The target is PhnG, a protein of the phosphonate C-P lyase system from Flexistipes.

Target sequence: MNRRDLNFVFQNSDKNQLNRLYEKISSEQKVIVIQEPTSQTIMLPMKDPVSGGTFYAGEVLVTTSTVEVSGSKGWAMVMDDNPELSLILSTIDGCFASGLYTDLIESLYISTLTKISDTREKINQMVNATKVNFDLM

Starting minibinder sequence: GDEEAAKEFLEFLEDLADEILEALLNNGKFSEEKREKFLEKLSKKSKKIARRAGGNSKKMEYLYDIAREALQENPNAFLYAYQLFKYQNQ

Predicted starting complex, target first:
Amino acid sequence: MNRRDLNFVFQNSDKNQLNRLYEKISSEQKVIVIQEPTSQTIMLPMKDPVSGGTFYAGEVLVTTSTVEVSGSKGWAMVMDDNPELSLILSTIDGCFASGLYTDLIESLYISTLTKISDTREKINQMVNATKVNFDLM
Amino acid sequence: GDEEAAKEFLEFLEDLADEILEALLNNGKFSEEKREKFLEKLSKKSKKIARRAGGNSKKMEYLYDIAREALQENPNAFLYAYQLFKYQNQ
Repeated sequence: MNRRDLNFVFQNSDKNQLNRLYEKISSEQKVIVIQEPTSQTIMLPMKDPVSGGTFYAGEVLVTTSTVEVSGSKGWAMVMDDNPELSLILSTIDGCFASGLYTDLIESLYISTLTKISDTREKINQMVNATKVNFDLM
Repeated sequence: GDEEAAKEFLEFLEDLADEILEALLNNGKFSEEKREKFLEKLSKKSKKIARRAGGNSKKMEYLYDIAREALQENPNAFLYAYQLFKYQNQ
């Protein structure tokens, strides 16, 4: 498990599991908010991979936050205007950096990777089924 | 070849993402001086890989152009772009 990837993986986690973990952390630890959850638009460059010469700017709305838990800072950047999720994920990141709740955090990370893998396989099966019908038409 | 060049570059982007995240966490401000140093590292690594690949590095060059533009815009944009490269292309 790599800390830098925690943030993007956990955006796919089961919300009930995230909330339960956050509630446990909040009841046992002092969470100091360094940067309140704040939404911002970032401009993501896009480039035509064939031509290599055309750029399209994409606008992505994200919510970032920074906390401190047990002496370590935690950071999050989540999709859309979602201050609650941002705070939950920055708090979990700070705990991981402090060596707190690492078994619970890693268990949720692995469970979420399995969920992502299963979702990707299901979508791929649907695409293949549609492709076969299209080809027969 | 082209796939090996792209793989080597992605491994470098992982290391750079760790450094950028550490910079964001330490003081909460991402200076223009640090941005320029990261951009220089990115450019130097891209050129080194391209040279070793003998110009067969178009996939890597695509990743470089996006990563460079994102970092010039915002370090959060770079971190977001890196995650897209890793999780949507694996």

Every structure here is computed, and every binding outcome is a prediction drawn from a modeled interface rather than a measurement.

The binder's predicted interaction with the target suffers in the E73W+Q88S variant. These mutations put a bulky aromatic in helix 3 and shorten a polar side chain in helix 4. Neither this variant nor its parent, the starting design, can be placed reliably on the target, so contacts offer no explanation.

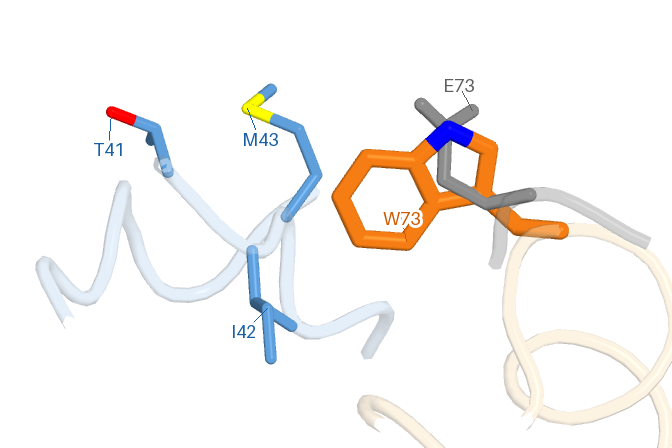
Binder mutation E73W with target T41, I42 and M43, showing the old side chain in gray, the new one in orange and target residues in blue. Only one of the repeated predictions is pictured each time, with dashes for its possible hydrogen bonds; only those that persist from model to model count as bonds in the text.

For Y80R, the predicted verdict is an impaired binder. An aromatic ring in helix 4 gives way to a flexible, positively charged side chain. Losing a hydrophobic surface could be the cost, but that is a guess while the binding mode remains uncertain.

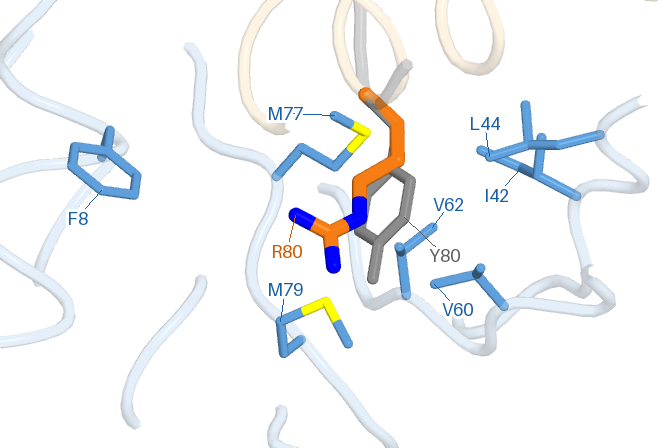
Binder mutation Y80R with target F8, I42, L44, V60, V62, M77 and M79.

The computed effect of Q90T on binding is neutral. The threonine, in the loop at the binder's C-terminus, just grazes target R120. So light a contact apparently adds little, and the starting design remains the parent.

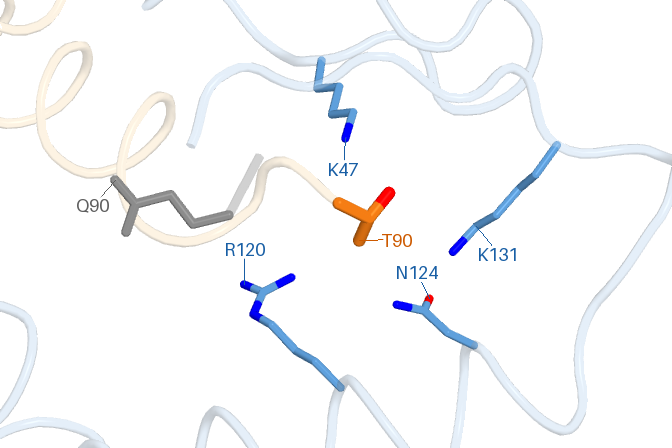
Binder mutation Q90T with target K47, R120, N124 and K131, the old binder laid onto the new pose.

Following A77Y+L79F, the target is expected to be bound less well than by the parent. Both mutations add aromatic bulk to helix 4. No dependable binding mode emerges, and the loss cannot be assigned to either one.

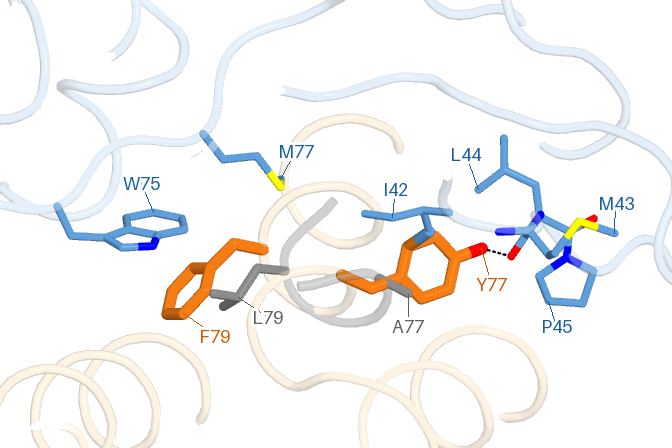
Binder mutations A77Y+L79F with target I42, M43, L44, P45, W75 and M77.

With D65F+A77I in place, predicted engagement of the target is weaker than the parent's. Helix 3 trades an acid for a phenyl ring, and helix 4 gains a branched side chain. The placement stays unresolved, though this is another setback in which the binder's small A77 has been enlarged.

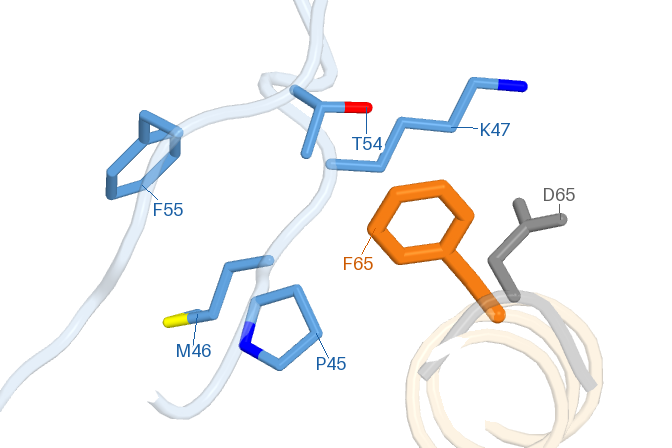
Binder mutation D65F with target P45, M46, K47, T54 and F55.

The modeled interaction is essentially unaffected by D65E+Y87E. The first mutation lengthens an acid in helix 3, and the second replaces an aromatic with an acid in helix 4. There are still no trustworthy contacts to interpret, and neither is kept.

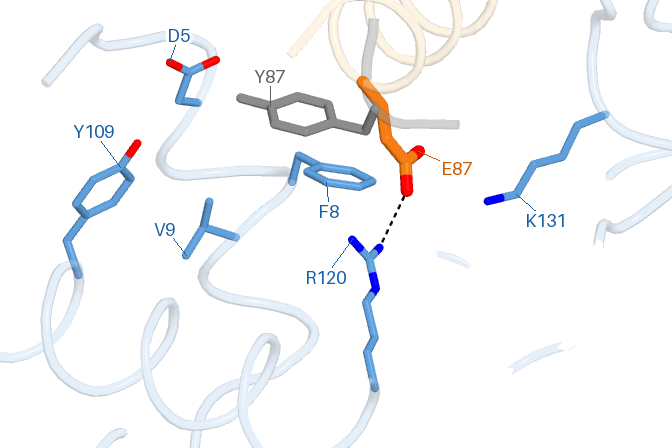
Binder mutation Y87E with target D5, F8, V9, Y109, R120 and K131.

E14Q+L21E comes out as a poorer binder in the prediction. Together these mutations remove a negative charge from one part of helix 1 and introduce one in place of a leucine further along. With the docking still uncertain, the cause is unclear.

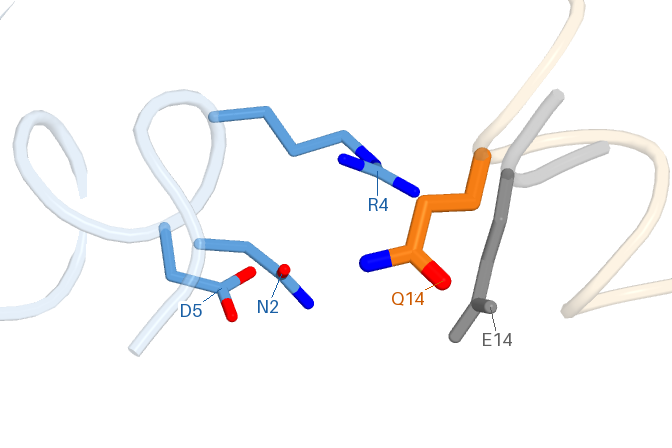
Binder mutation E14Q with target N2, R4 and D5.

The predicted effect of E73Q+L79F is favorable for binding. The binder now settles into a credible position. In helix 3, Q73 lies against target M43 and hydrogen bonds to its backbone, on a strand. In helix 4, F79 rests against target W75.

Unlike glutamate, glutamine can donate a hydrogen bond as well as accept one, which may suit an exposed strand backbone, and phenylalanine offers a broad face to tryptophan. Neither mutation earns the credit alone. L79F also appeared in the unsuccessful pairing with A77Y, which suggests that its partner matters. This variant becomes the parent.

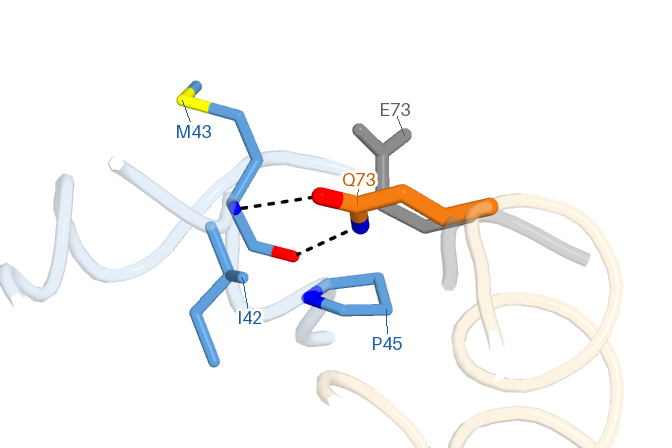
Binder mutation E73Q with target I42, M43 and P45.

After D65E, the target should be bound about as well as by the parent, according to the model. In helix 3, D65 lies against target K47 and forms a salt bridge with it, whereas the longer glutamate makes no lasting contact. Elsewhere, binder L21 meets target R3 and binder Y87 gains a backbone hydrogen bond with target R120, while binder Y80 loses contact with target M77. Either these changes balance or the salt bridge is worth little. The parent keeps D65.

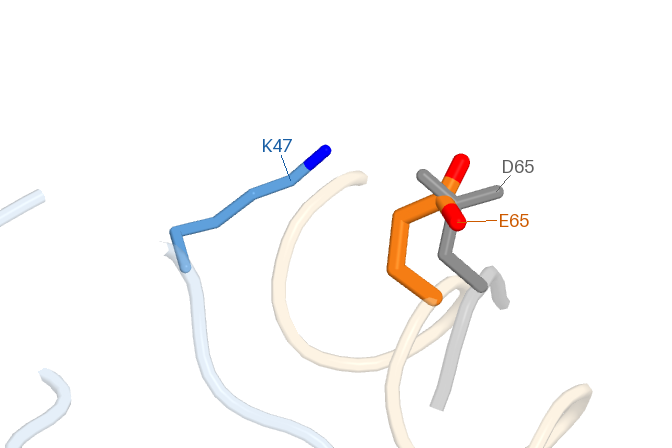
Binder mutation D65E with target K47.

With Y82I+Q83H in place, the target is predicted to be engaged better than by the parent. In helix 4, Y82 had a hydrogen bond to target R4, which isoleucine only brushes. Its neighbor Q83 only skimmed target N7, F8 and M77, but histidine sits firmly against F8, plausibly because one flat ring suits another.

The contacts shift more widely too. Binder E14 gains a backbone hydrogen bond with target R4, binder A17 nestles against that arginine, and binder E69 hydrogen bonds to target Y56. A close approach between like charges, binder K86 and target R4, disappears, as do the contacts of binder L25 with target K73 and binder Y87 with target F8. The benefit may come from this overall adjustment, and both mutations carry forward.

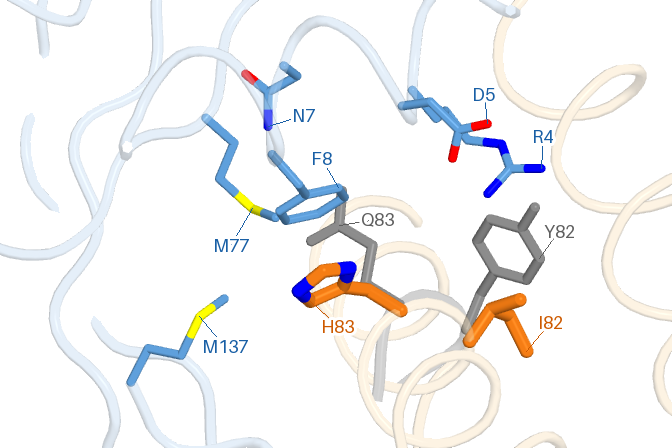
Binder mutations Y82I+Q83H with target R4, D5, N7, F8, M77 and M137.

The predicted interaction suffers badly with E14V+D18N. In the parent, both of these helix 1 acids form salt bridges with target R4, and E14 adds its backbone hydrogen bond. Valine merely grazes target N2, while asparagine still touches R4 but has no charge to pair with it. Binder L25 regains target K73, and the unfavorable proximity of E14 to target D5 is gone, yet these do not compensate. The likely lesson is that R4 needs acidic partners, though the two losses cannot be separated.

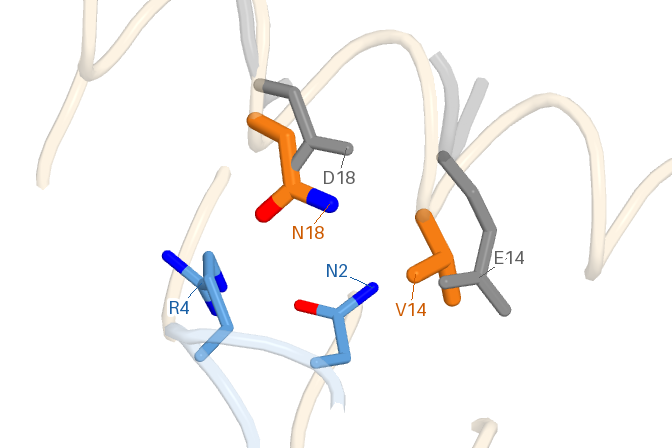
Binder mutations E14V+D18N with target N2 and R4.

For K59R+D65S, the computed verdict is an equivalent binder. Both sites are in helix 3, where position 59 holds no persistent target contact as either lysine or arginine. S65 gives up the salt bridge to target K47 and keeps only a faint touch, and binder E69 loses its hydrogen bond to target Y56. As with D65E, the K47 salt bridge looks dispensable. The parent is unchanged.

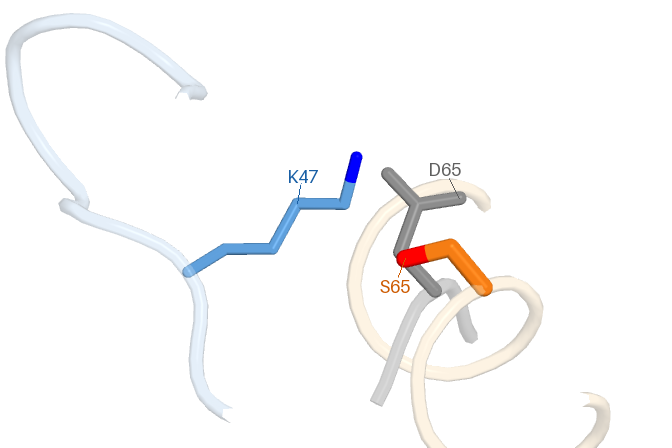
Binder mutation D65S with target K47.

The effect of A70P+A77K is predicted to be strongly unfavorable. In the parent, A70 in helix 3 lightly touches target P45, and A77 in helix 4 fits against target I42. The variant can no longer be positioned with confidence. Proline lacks the backbone hydrogen a helix needs, and lysine brings length and charge to a small hydrophobic contact, so either could be responsible. Tyrosine, isoleucine and lysine at position 77 have all accompanied losses, hinting at limited room, although each came with another mutation.

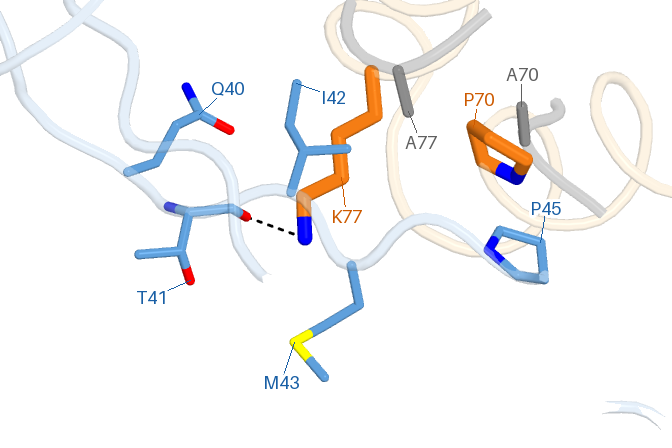
Binder mutations A70P+A77K with target Q40, T41, I42, M43 and P45.

Following E22F+K59P, the target is expected to be held less well than by the parent. E22 in helix 1 forms a salt bridge with target R3, and phenylalanine finds no stable contact in its place. Position 59 still stays clear of the target, though proline could disturb helix 3.

Binder E14 also loses its salt bridge to target R4, and binder F79 its contact with the same residue. New contacts from binder L25 to target K73 and binder N76 to target Q40 fall short of making up for this. A loosened hold on the two arginines is a plausible cause, and the variant is dropped.

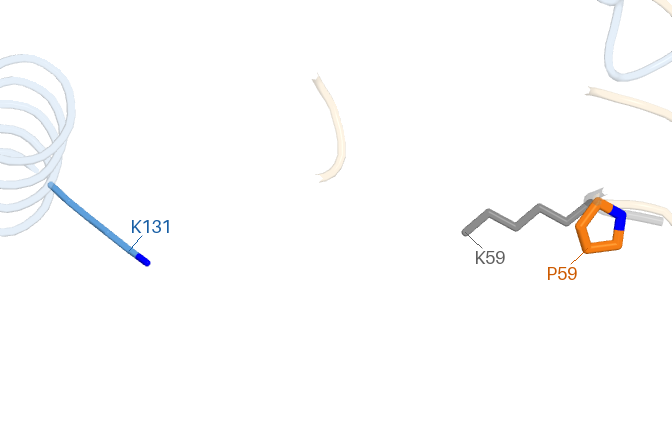
Binder mutation K59P with target K131.

With E14D in place, modeled engagement of the target is better than the parent's. Aspartate keeps both the salt bridge and the backbone hydrogen bond with target R4, but it no longer sits close to the negative charge of target D5. Shortening this helix 1 side chain by one carbon seems to preserve the attraction while easing the repulsion. The earlier glutamine and valine, both in poorer variants, removed the charge altogether. Here the gain traces to a single mutation, and D14 joins the parent.

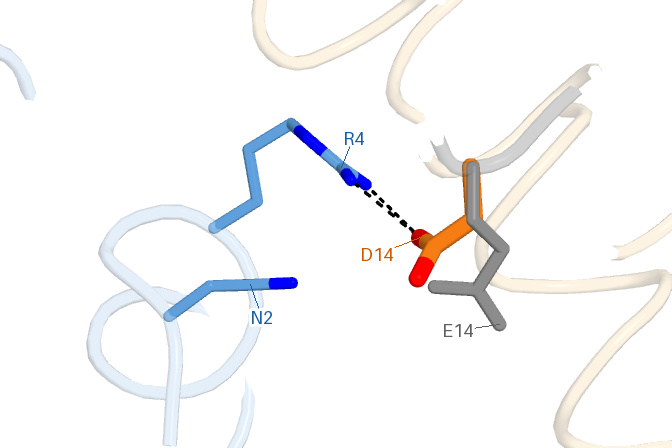
Binder mutation E14D with target N2 and R4.

The predicted interaction benefits from N74S+A81I. In the loop between helices 3 and 4, N74 only brushed target Q40 and I42, and serine lets those contacts go. In helix 4, A81 made no regular contact, while isoleucine reaches target P45. Binder E69 also switches its hydrogen bond from target Y56 to T54 and lies against that threonine. Added hydrophobic contact with the proline ring is an appealing explanation, but the serine may contribute too. Both mutations are kept.

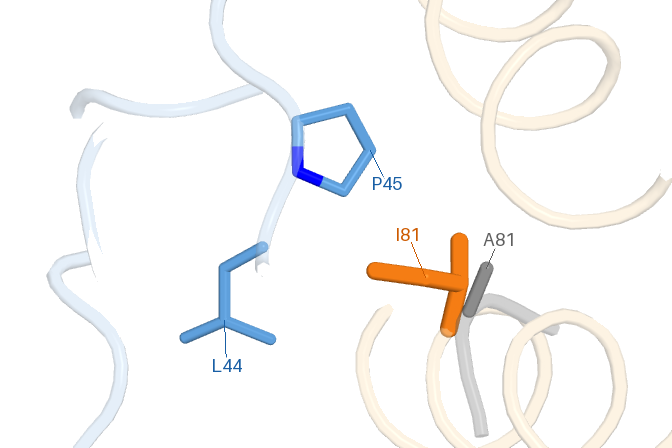
Binder mutation A81I with target L44 and P45.

The best design overall carries E14D+E73Q+N74S+L79F+A81I+Y82I+Q83H. It is predicted to bind far better than the starting design, and its interface is modeled with confidence.

Final sequence: GDEEAAKEFLEFLDDLADEILEALLNNGKFSEEKREKFLEKLSKKSKKIARRAGGNSKKMEYLYDIAREALQQSPNAFFYIIHLFKYQNQ

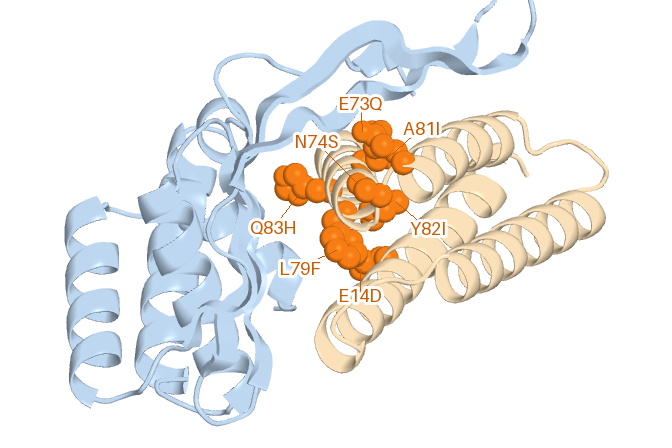
The whole final complex, with the target in pale blue, the binder in pale orange and side chains that differ from the start as orange spheres.

Against this target, the predictions favor acidic side chains facing the helical arginines R3 and R4. Binder D14 and D18 pair with R4, and binder E22 with R3. Length matters as well as charge, since aspartate at position 14 reaches R4 without crowding target D5. Binder K86 forms a salt bridge with D5, though it again lies near the like charge of R4.

On the target's strands, the predictions favor hydrophobic and aromatic side chains. Binder L21, L25 and F79 gather around target W75, binder Y80 covers target L44, V60, M77 and M79, and binder I66 and I81 meet target P45. Polar groups supply hydrogen bonds alongside them: binder Q73 to the backbone of target M43, binder E69 to target T54 and binder N76 to target W75. Beyond the strands, binder H83 sets a ring against target F8, while binder Y62 and Q88 contact the target's C-terminal end.

Binder positions 65 and 90 appear more forgiving. The changes to avoid, on these predictions, are stripping the acids from helix 1, replacing Y80 with arginine, enlarging A77 and putting proline into helix 3. Apart from Y80R, those warnings rest on paired mutations and are correspondingly less certain.